# Side-chain swaps in a nanobody against a DUF7480 protein

The target is a DUF7480 domain-containing protein from Enterobacterales, possibly just one domain of it.

Target sequence: MKRIFPLAFPFLLAGCPSIGDRIPVDYPATANLREGKVCITVQPQGDEKLAGISIYRLDEAQSRTFKFFDPLQDVAPNQCVPDEGYVFTPGQQYHFSAKLVSLNKQQAGEFPSAREFVAEFALQQAATELRLVSLPPSH

The site spans a set of strands, bearing the target's F66, F68 and K99, along with nearby loops and a helical stretch that holds L103 and Q106. The binder is a nanobody of 114 residues.

Starting nanobody: QVQLVESGGGLVQAEGSLRLSCLVSGDPFRFFEMGWYRQAPGKQREFVARIRLEGTPEYADSVRGRFTISKDNSKKTLYLQMGSLQPEDTAVYYCRLLVFESYWGQGTQVTVSS

The predicted pose of the binder on its target:
Amino acid sequence: MKRIFPLAFPFLLAGCPSIGDRIPVDYPATANLREGKVCITVQPQGDEKLAGISIYRLDEAQSRTFKFFDPLQDVAPNQCVPDEGYVFTPGQQYHFSAKLVSLNKQQAGEFPSAREFVAEFALQQAATELRLVSLPPSH
Amino acid sequence: QVQLVESGGGLVQAEGSLRLSCLVSGDPFRFFEMGWYRQAPGKQREFVARIRLEGTPEYADSVRGRFTISKDNSKKTLYLQMGSLQPEDTAVYYCRLLVFESYWGQGTQVTVSS
């Protein structure tokens, strides 16, 4: 973070991307509650499998939880992406990312060969029930 | 938790060779794109090479044929073999891992003297 650019001058913020850089596009994930628990679903294509997840509270973006999967894990559109025991607290807002990788596309040199699915949501405690409110993704 | 540590930089004479290493800690190395970028004094950081799973390398035109990128998954290490080095290759070289965002090492200095 602060030391990542010790040789970087202030004007390099605009110059970080190069002509060879590829800018990933985020895809929408769906956040729901199932049996009182947060469930994030994604839309895999082809041979895509789950390679990793990233979870953080929106007010603590510097304190991210990452989990990675080797071997890659199967994921279906109607299945909850594993959160690996992450504890979601009512009253908080979260960013949940899942990275899906296609080995077939990587072997073929096809771009993009990985897609990131993102859901942002708020958890609310209303009387005796938990509620999940989806937030619009960043533009 | 993702950390990248570059090594192997130094001073070398023109037409010489150098091998850079980038050790990745704290994640599964195999499935994510990695690359090398460089920044010469007074210039913007520029792409040098990248590699995807299964060793499909891509190179900037300025280094094609002289540099070779490779990965050793068992050692979680990315390499850049640099041959036929010229003074214009002088720069700080950065390792990049692209997962949920770009992760960068602190860089290693390569200086090519004539």
């Amino acid at each position: 973070m602060k030391r990542i650019f010790p040789l970087a001058f202030p004007f390099l913020l605009a110059g970080c991307p190069s002509i060879g850089d590829r800018i990933p596009v985020d895809y929408p994930a769906t956040a729901n509650l199932r049996e009182g628990k947060v469930c994030i679903t994604v839309q895999p294509q082809g041979d895509e499998k789950l390679a990793g997840i990233s979870i953080y509270r929106l007010d603590e973006a510097q304190s991210r939880t990452f989990k990675f999967f080797d071997p890659l894990q199967d994921v279906a559109p109607n299945q909850c992406v594993p959160d690996e025991g992450y504890v979601f607290t009512p009253g908080q807002q979260y960013h949940f990312s899942a990275k899906l990788v296609s080995l077939n596309k990587q072997q073929a040199g096809e771009f993009p060969s990985a897609r990131e699915f993102v859901a942002e949501f708020a958890l609310q405690q209303a009387a005796t029930e938990l509620r999940l409110v989806s937030l619009p993704p960043s533009h | 938790q993702v950390q990248l540590v570059e090594s192997g930089g130094g001073l070398v004479q023109a037409e010489g060779s150098l091998r850079l290493s980038c050790l990745v800690s704290g994640d599964p190395f195999r499935f994510f794109e990695m690359g090398w970028y460089r920044q010469a004094p007074g210039k913007q950081r520029e792409f040098v090479a990248r590699i995807r799973l299964e060793g499909t390398p891509e190179y900037a035109d300025s280094v094609r044929g002289r540099f070779t990128i490779s990965k050793d998954n068992s050692k979680k290490t990315l390499y850049l073999q640099m041959g036929s080095l010229q003074p214009e290759d002088t720069a700080v070289y950065y390792c990049r891992l692209l997962v949920f965002e770009s992760y960068w090492g602190q860089g290693t200095q390569v200086t090519v003297s004539s």

Residues are numbered sequentially along each chain, without an antibody scheme. All structures and outcomes here are computed rather than measured, so real binding may differ. Each round starts from the best design so far and is compared with it.

## F31N

The binder's F31, in CDR1, rests against the target's D70, L72 and L103. With asparagine there, computed binding goes down and the complex has no reliable placement. A small polar side chain probably cannot cover the two leucines as a ring does. F31 stays.

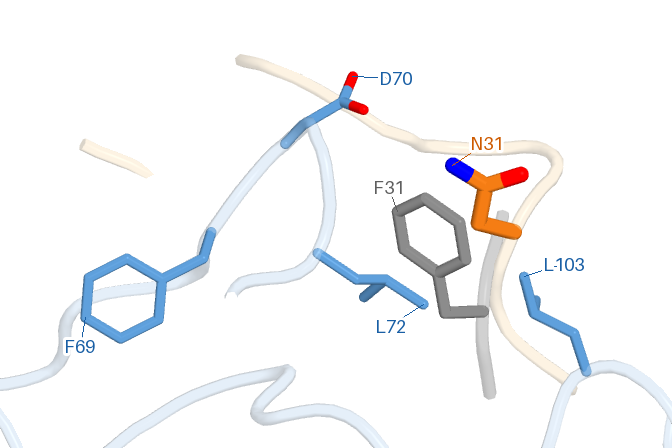
F31N beside the target's D70, L72 and L103, with the old side chain gray, the new one orange and target residues blue. In every panel, a dashed line is a polar contact in that particular model; only those that persist from model to model count as bonds in the text.

## L53V

In CDR2, L53 lies against the target's L103 and Q106, and its backbone hydrogen-bonds to Q106. Swapping it for valine leaves predicted affinity about the same. The shorter side chain touches only Q106, but the nanobody repositions and its R52 meets the target's F111, which may compensate. L53 is retained.

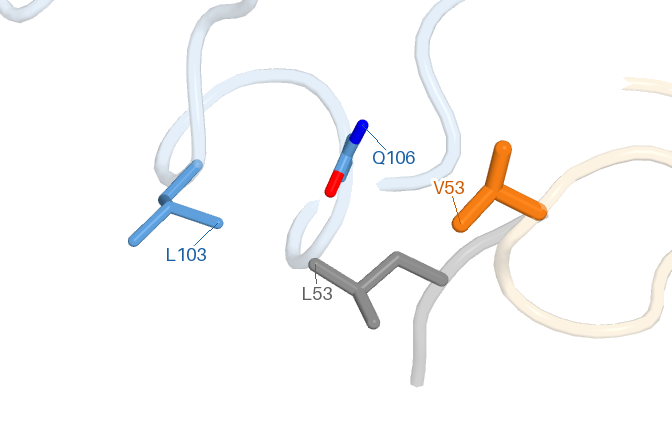
L53V with the target's L103 and Q106.

## E101L

E101, in CDR3, forms a salt bridge with the target's R64. The leucine variant underperforms in silico, and its docking becomes uncertain. Leucine can neither pair with a charge nor hydrogen-bond through its side chain, a likely handicap in these polar surroundings. The swap is dropped.

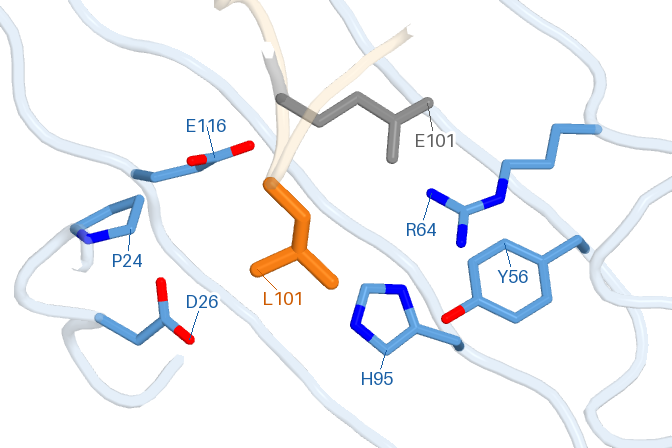
E101L near the target's Y56, R64 and E116.

## F31Y/E33Y/E54S

The binder's F31 sits on the target's D70, L72 and L103. E33 in CDR1 has no consistent partner, and E54 in CDR2 grazes the target's Q107. Together, the three swaps are inferior by the score. No dependable binding arrangement emerges, so the blame cannot be assigned, and none is adopted.

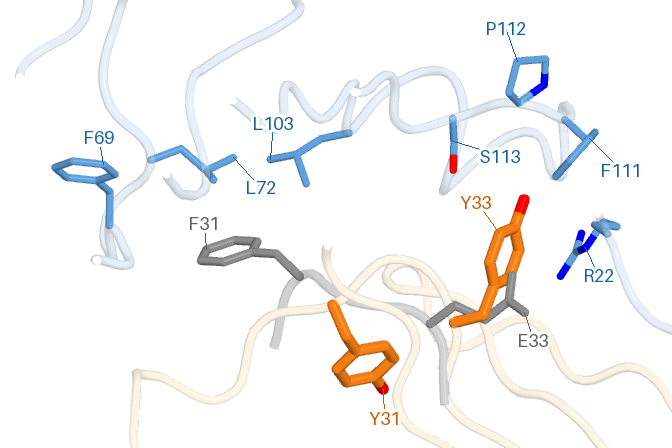
F31Y/E33Y, laid onto the earlier design's pose, with the target's R22, L72, L103 and F111.

## F31Y

Now only F31 changes, adding a hydroxyl to the ring that meets the target's D70, L72 and L103. The modelled interaction gets stronger. Tyrosine keeps those contacts and hydrogen-bonds to D70, plausibly suiting a patch that is partly greasy and partly acidic. The previous setback therefore seems to involve E33Y, E54S or the combination. Y31 is carried forward.

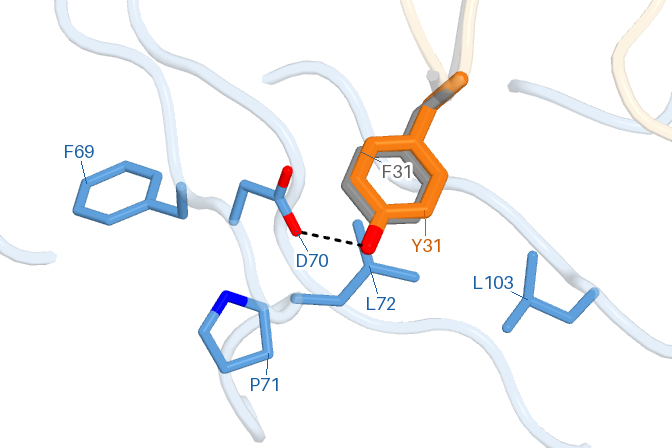
F31Y among the target's D70, L72 and L103.

## P28I/T56I/Y103I

P28 in CDR1 touches the target's F68, T56 in CDR2 makes no lasting contact, and Y103 in CDR3 brushes the target's F66. With isoleucine at all three, predicted affinity is higher, and the set is kept.

The binder's I28 stays on F68, I56 skims the target's G109, and I103 has no regular partner. Elsewhere, the binder's R50 leaves the like-charged target R22 and pairs with D21. The binder's E54 gains a hydrogen bond to the target's S113, while E33 loses a salt bridge to R22. These rearrangements may contribute, but no single swap can take the credit.

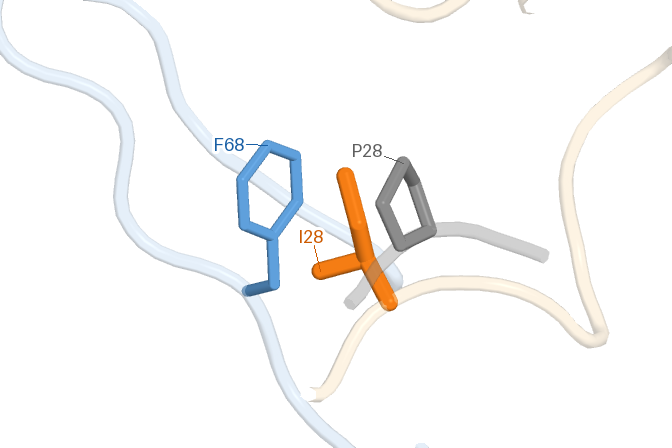
P28I next to the target's F68.

## Y31F/V99E

The binder's Y31 hydrogen-bonds to the target's D70 and leans on L72 and L103. V99, in CDR3, contacts the target's F68 and makes a backbone hydrogen bond to K99. This pair of swaps weakens the modelled interaction.

The new E99 forms a salt bridge with that lysine, but the nanobody moves. Its F31 leaves D70 and reaches the target's V101 and Q106, and its L53 loses the backbone bond to Q106. The charge pair apparently cannot offset these changes, although the two swaps' effects are entangled. Both are discarded.

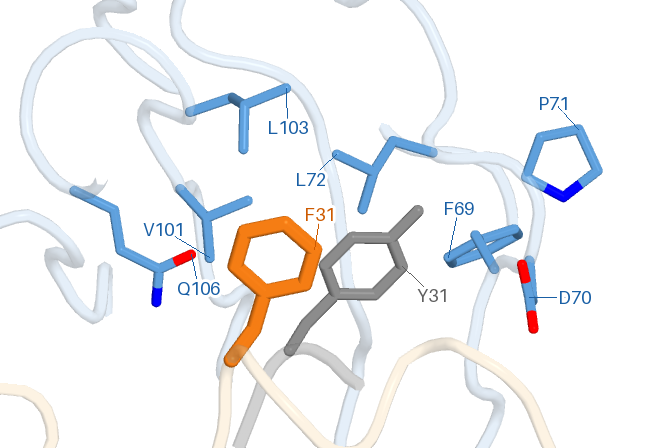
Y31F with the target's D70, L72, V101, L103 and Q106.

## Y31T

Threonine keeps a hydroxyl but removes the ring that lets Y31 span the target's D70, L72 and L103. Computed binding falls. T31 touches only the target's V101, and the binder also loses L53's backbone bond to Q106 and F100's contact with F68. As with asparagine, the side chain is probably too small. Y31 remains.

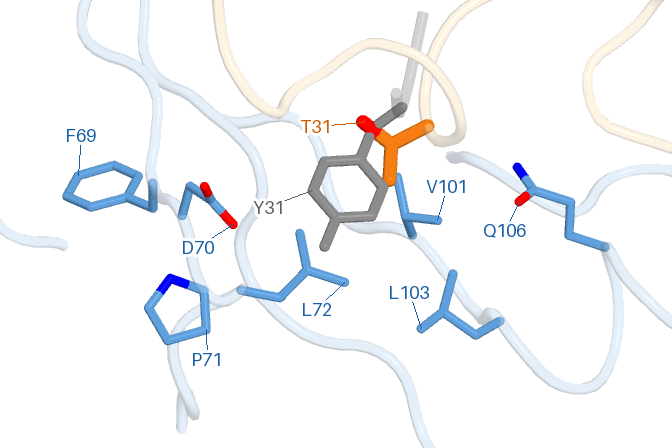
Y31T near the target's D70, L72, V101 and L103.

## R52Y/V99A

R52, in CDR2, sits close to another positive charge, the target's R22. The binder's V99 touches the target's F68 and bonds to K99 through its backbone. The double variant outperforms in silico and becomes the best design so far.

Y52 settles against the target's Q106, and A99 preserves both of valine's contacts, though the binder's R50 loses its salt bridge to D21. Relief of charge repulsion is a reasonable explanation, but neither swap is tested alone.

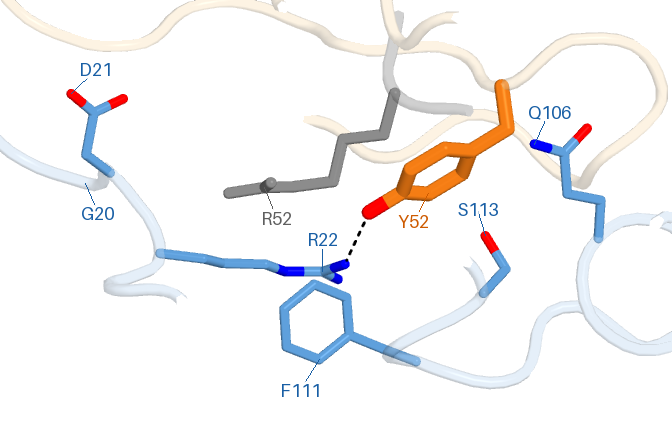
R52Y with the target's R22, Q106 and F111.

## S102G

S102 in CDR3 has no persistent contact with the target. Replacing it with glycine raises predicted affinity, and the swap is kept.

The backbone of G102 hydrogen-bonds to the target's R64. The binder's E33 now pairs with the target's K99, Y52 reaches F111, and L53 reaches V101. Meanwhile, the binder's Y31 loses its hydrogen bond to D70 and A99 leaves F68. Glycine allows backbone angles that other residues resist, which may let the loop seat more comfortably.

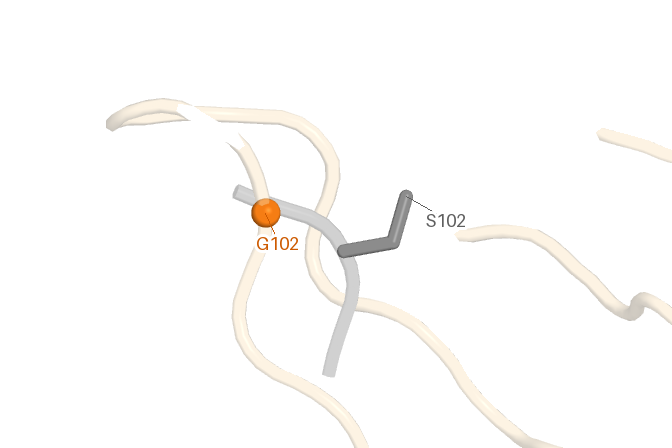
S102G, with no target residue close enough to be drawn.

## E58D

E58, in CDR2, lies against the target's I19. Shortening it to aspartate makes no clear difference by the score. D58 sits near the like-charged target D21, while the binder's D27 gains contact with D70. Any effects seem small or offsetting, and E58 stays.

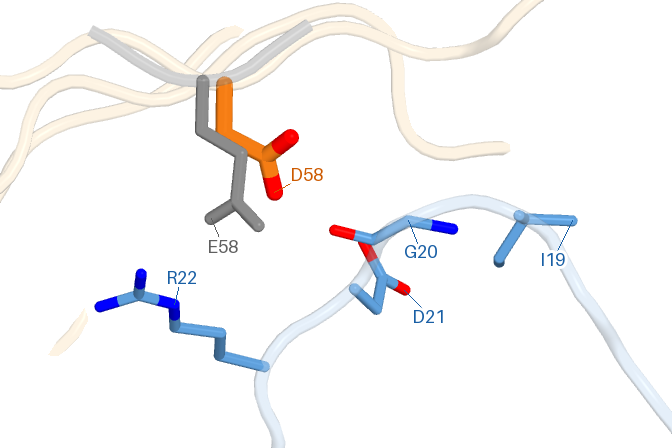
E58D beside the target's I19, G20 and D21.

## I103Y

The binder's I103 now rests on the target's F66, and this swap restores the starting tyrosine. Computed binding drops sharply.

Y103 lies on the target's F68 instead, and the binder's V2 loses its contact there. The binder's F100 also loses backbone hydrogen bonds to R64 and E116, and a regained bond from Y31 to D70 does not make up for the losses. In this background, the bulkier ring probably disturbs the seating of CDR3. I103 is retained.

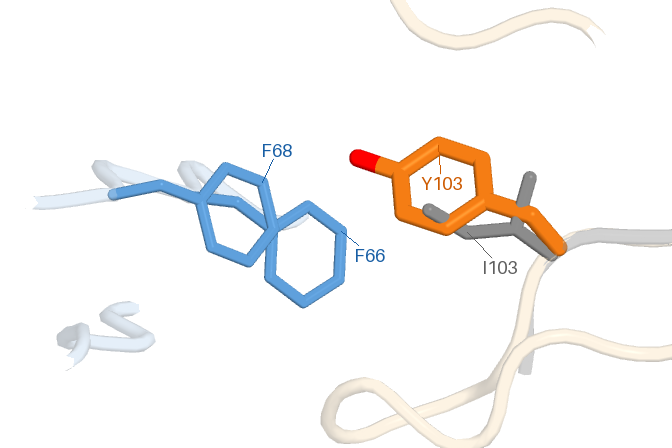
I103Y with the target's F66 and F68, the old binder laid onto the new pose.

## F32L

In CDR1, F32 contacts the target's A51, F68 and K99. The leucine variant is inferior by the score. L32 keeps only F68, although the binder's I28, A99 and F100 pick up contacts elsewhere. The broad, flat ring likely fills this space better, so F32 stays.

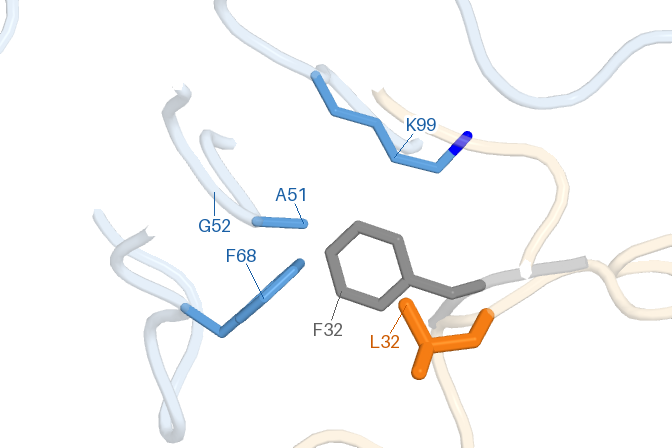
F32L among the target's A51, F68 and K99.

## L98E

L98, in CDR3, has no stable partner on the target. With glutamate in its place, computed binding goes up, giving a new best design so far. E98 only just reaches the target's K99. Attraction between opposite charges may help, but so faint a contact does not really explain the gain.

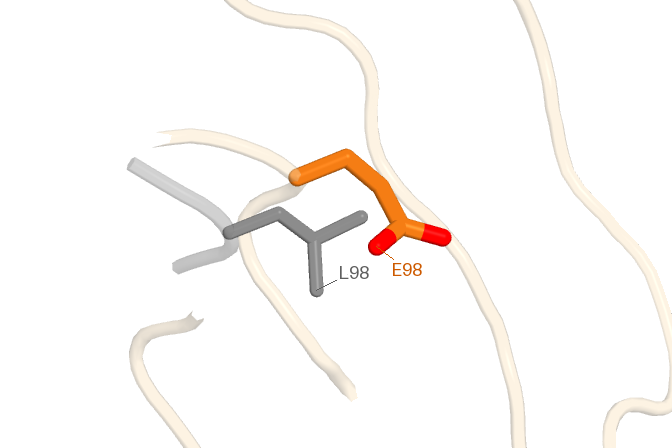
L98E, with no target residue near enough to be shown.

## L53I

The binder's L53 now touches the target's V101 and Q106. Its isomer, isoleucine, leaves the modelled interaction essentially unchanged. I53 keeps both contacts, adds the target's S113 and makes a backbone hydrogen bond to Q106. Taken with the valine result, this suggests that several aliphatic shapes serve equally well. L53 remains.

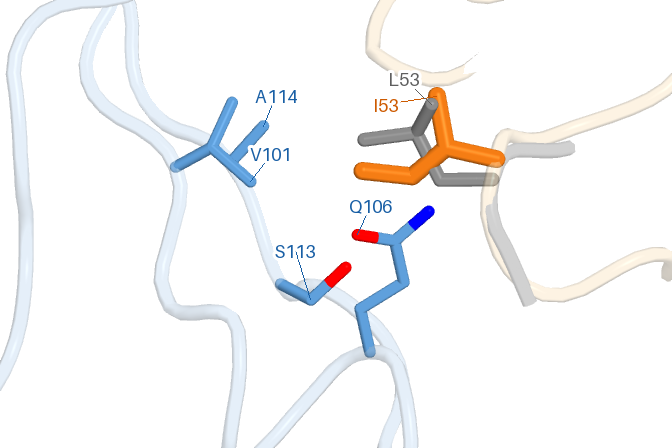
L53I with the target's V101, Q106 and S113.

## F100R

F100 in CDR3 nestles among the target's G52, I53, S54, F66, F68, S97, K99 and E116, with backbone hydrogen bonds to R64 and E116. With arginine, predicted affinity is far lower.

The nanobody sits differently, and R100 abandons that pocket for a salt bridge with the target's D26 and contact with H95. A flexible, charged side chain appears to be a poor substitute for a snugly fitted ring. The swap is rejected.

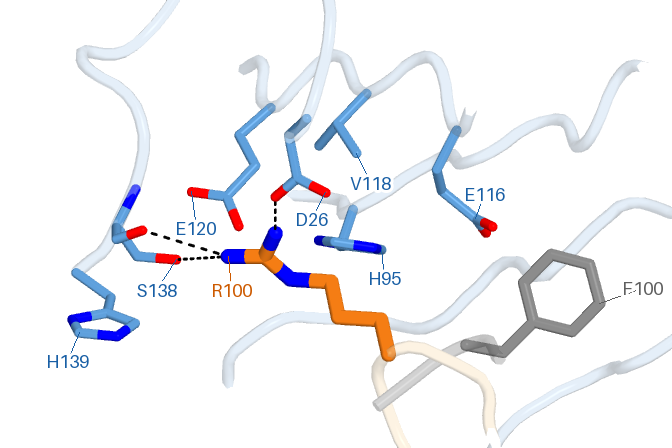
F100R near the target's D26, H95 and E116.

## E58D

The binder's E58 now makes only glancing contact with the target's I19 and G20. Aspartate again leaves computed binding about level. D58 rests on I19 and hydrogen-bonds to the backbone of G20, but these contacts at the interface's edge seem to add little. E58 is kept.

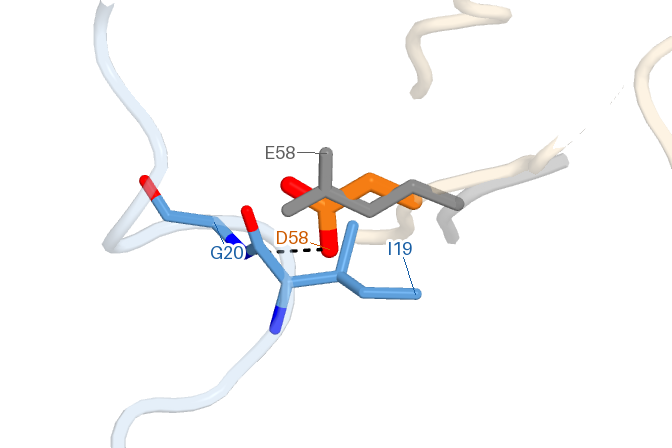
E58D next to the target's I19 and G20.

## What the predictions favor

The best design overall comes from the L98E round and carries P28I/F31Y/R52Y/T56I/L98E/V99A/S102G/Y103I. It is far superior to the start by the score, and its interface is predicted with confidence.

Final nanobody: QVQLVESGGGLVQAEGSLRLSCLVSGDIFRYFEMGWYRQAPGKQREFVARIYLEGIPEYADSVRGRFTISKDNSKKTLYLQMGSLQPEDTAVYYCRLEAFEGIWGQGTQVTVSS

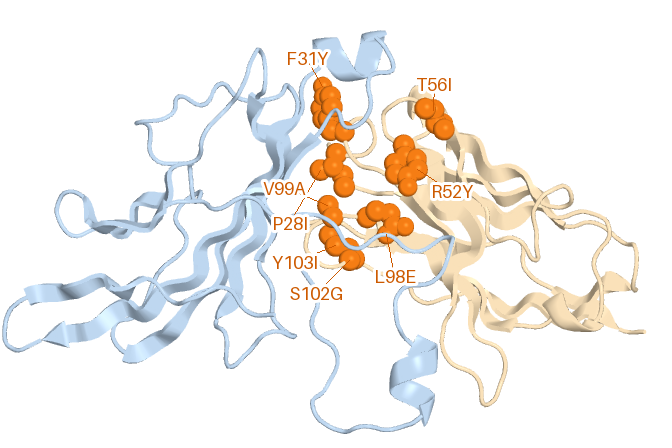
The whole final complex, with the target pale blue, the binder pale orange and side chains that differ from the start as orange spheres.

The predictions favor three aromatic anchors on the binder. F100 fills the pocket on the target's strands, F32 covers A51, F68 and K99, and Y31 spans D70, L72 and L103. Tyrosine is preferred at 31, although its hydrogen bond to D70 does not persist.

Around F100, they favor glycine at binder position 102, whose backbone bonds to the target's R64, and isoleucine at 103, against F66. Glutamate does better than leucine at both 98 and 101, with the binder's E101 ending up hydrogen-bonded to the target's Y56. The binder's E33 pairs with the target's K99 and E54 bonds to S113, though neither is varied alone. Likewise, Y52 against the target's F111 is supported only as part of a combined swap. Binder position 53 accepts leucine, isoleucine or valine, and 58 accepts either acid.

The models disfavor small side chains at binder position 31, leucine at 32 or 101, tyrosine at 103 and arginine at 100. Above all, they argue against trading a well-fitted aromatic anchor for a new salt bridge.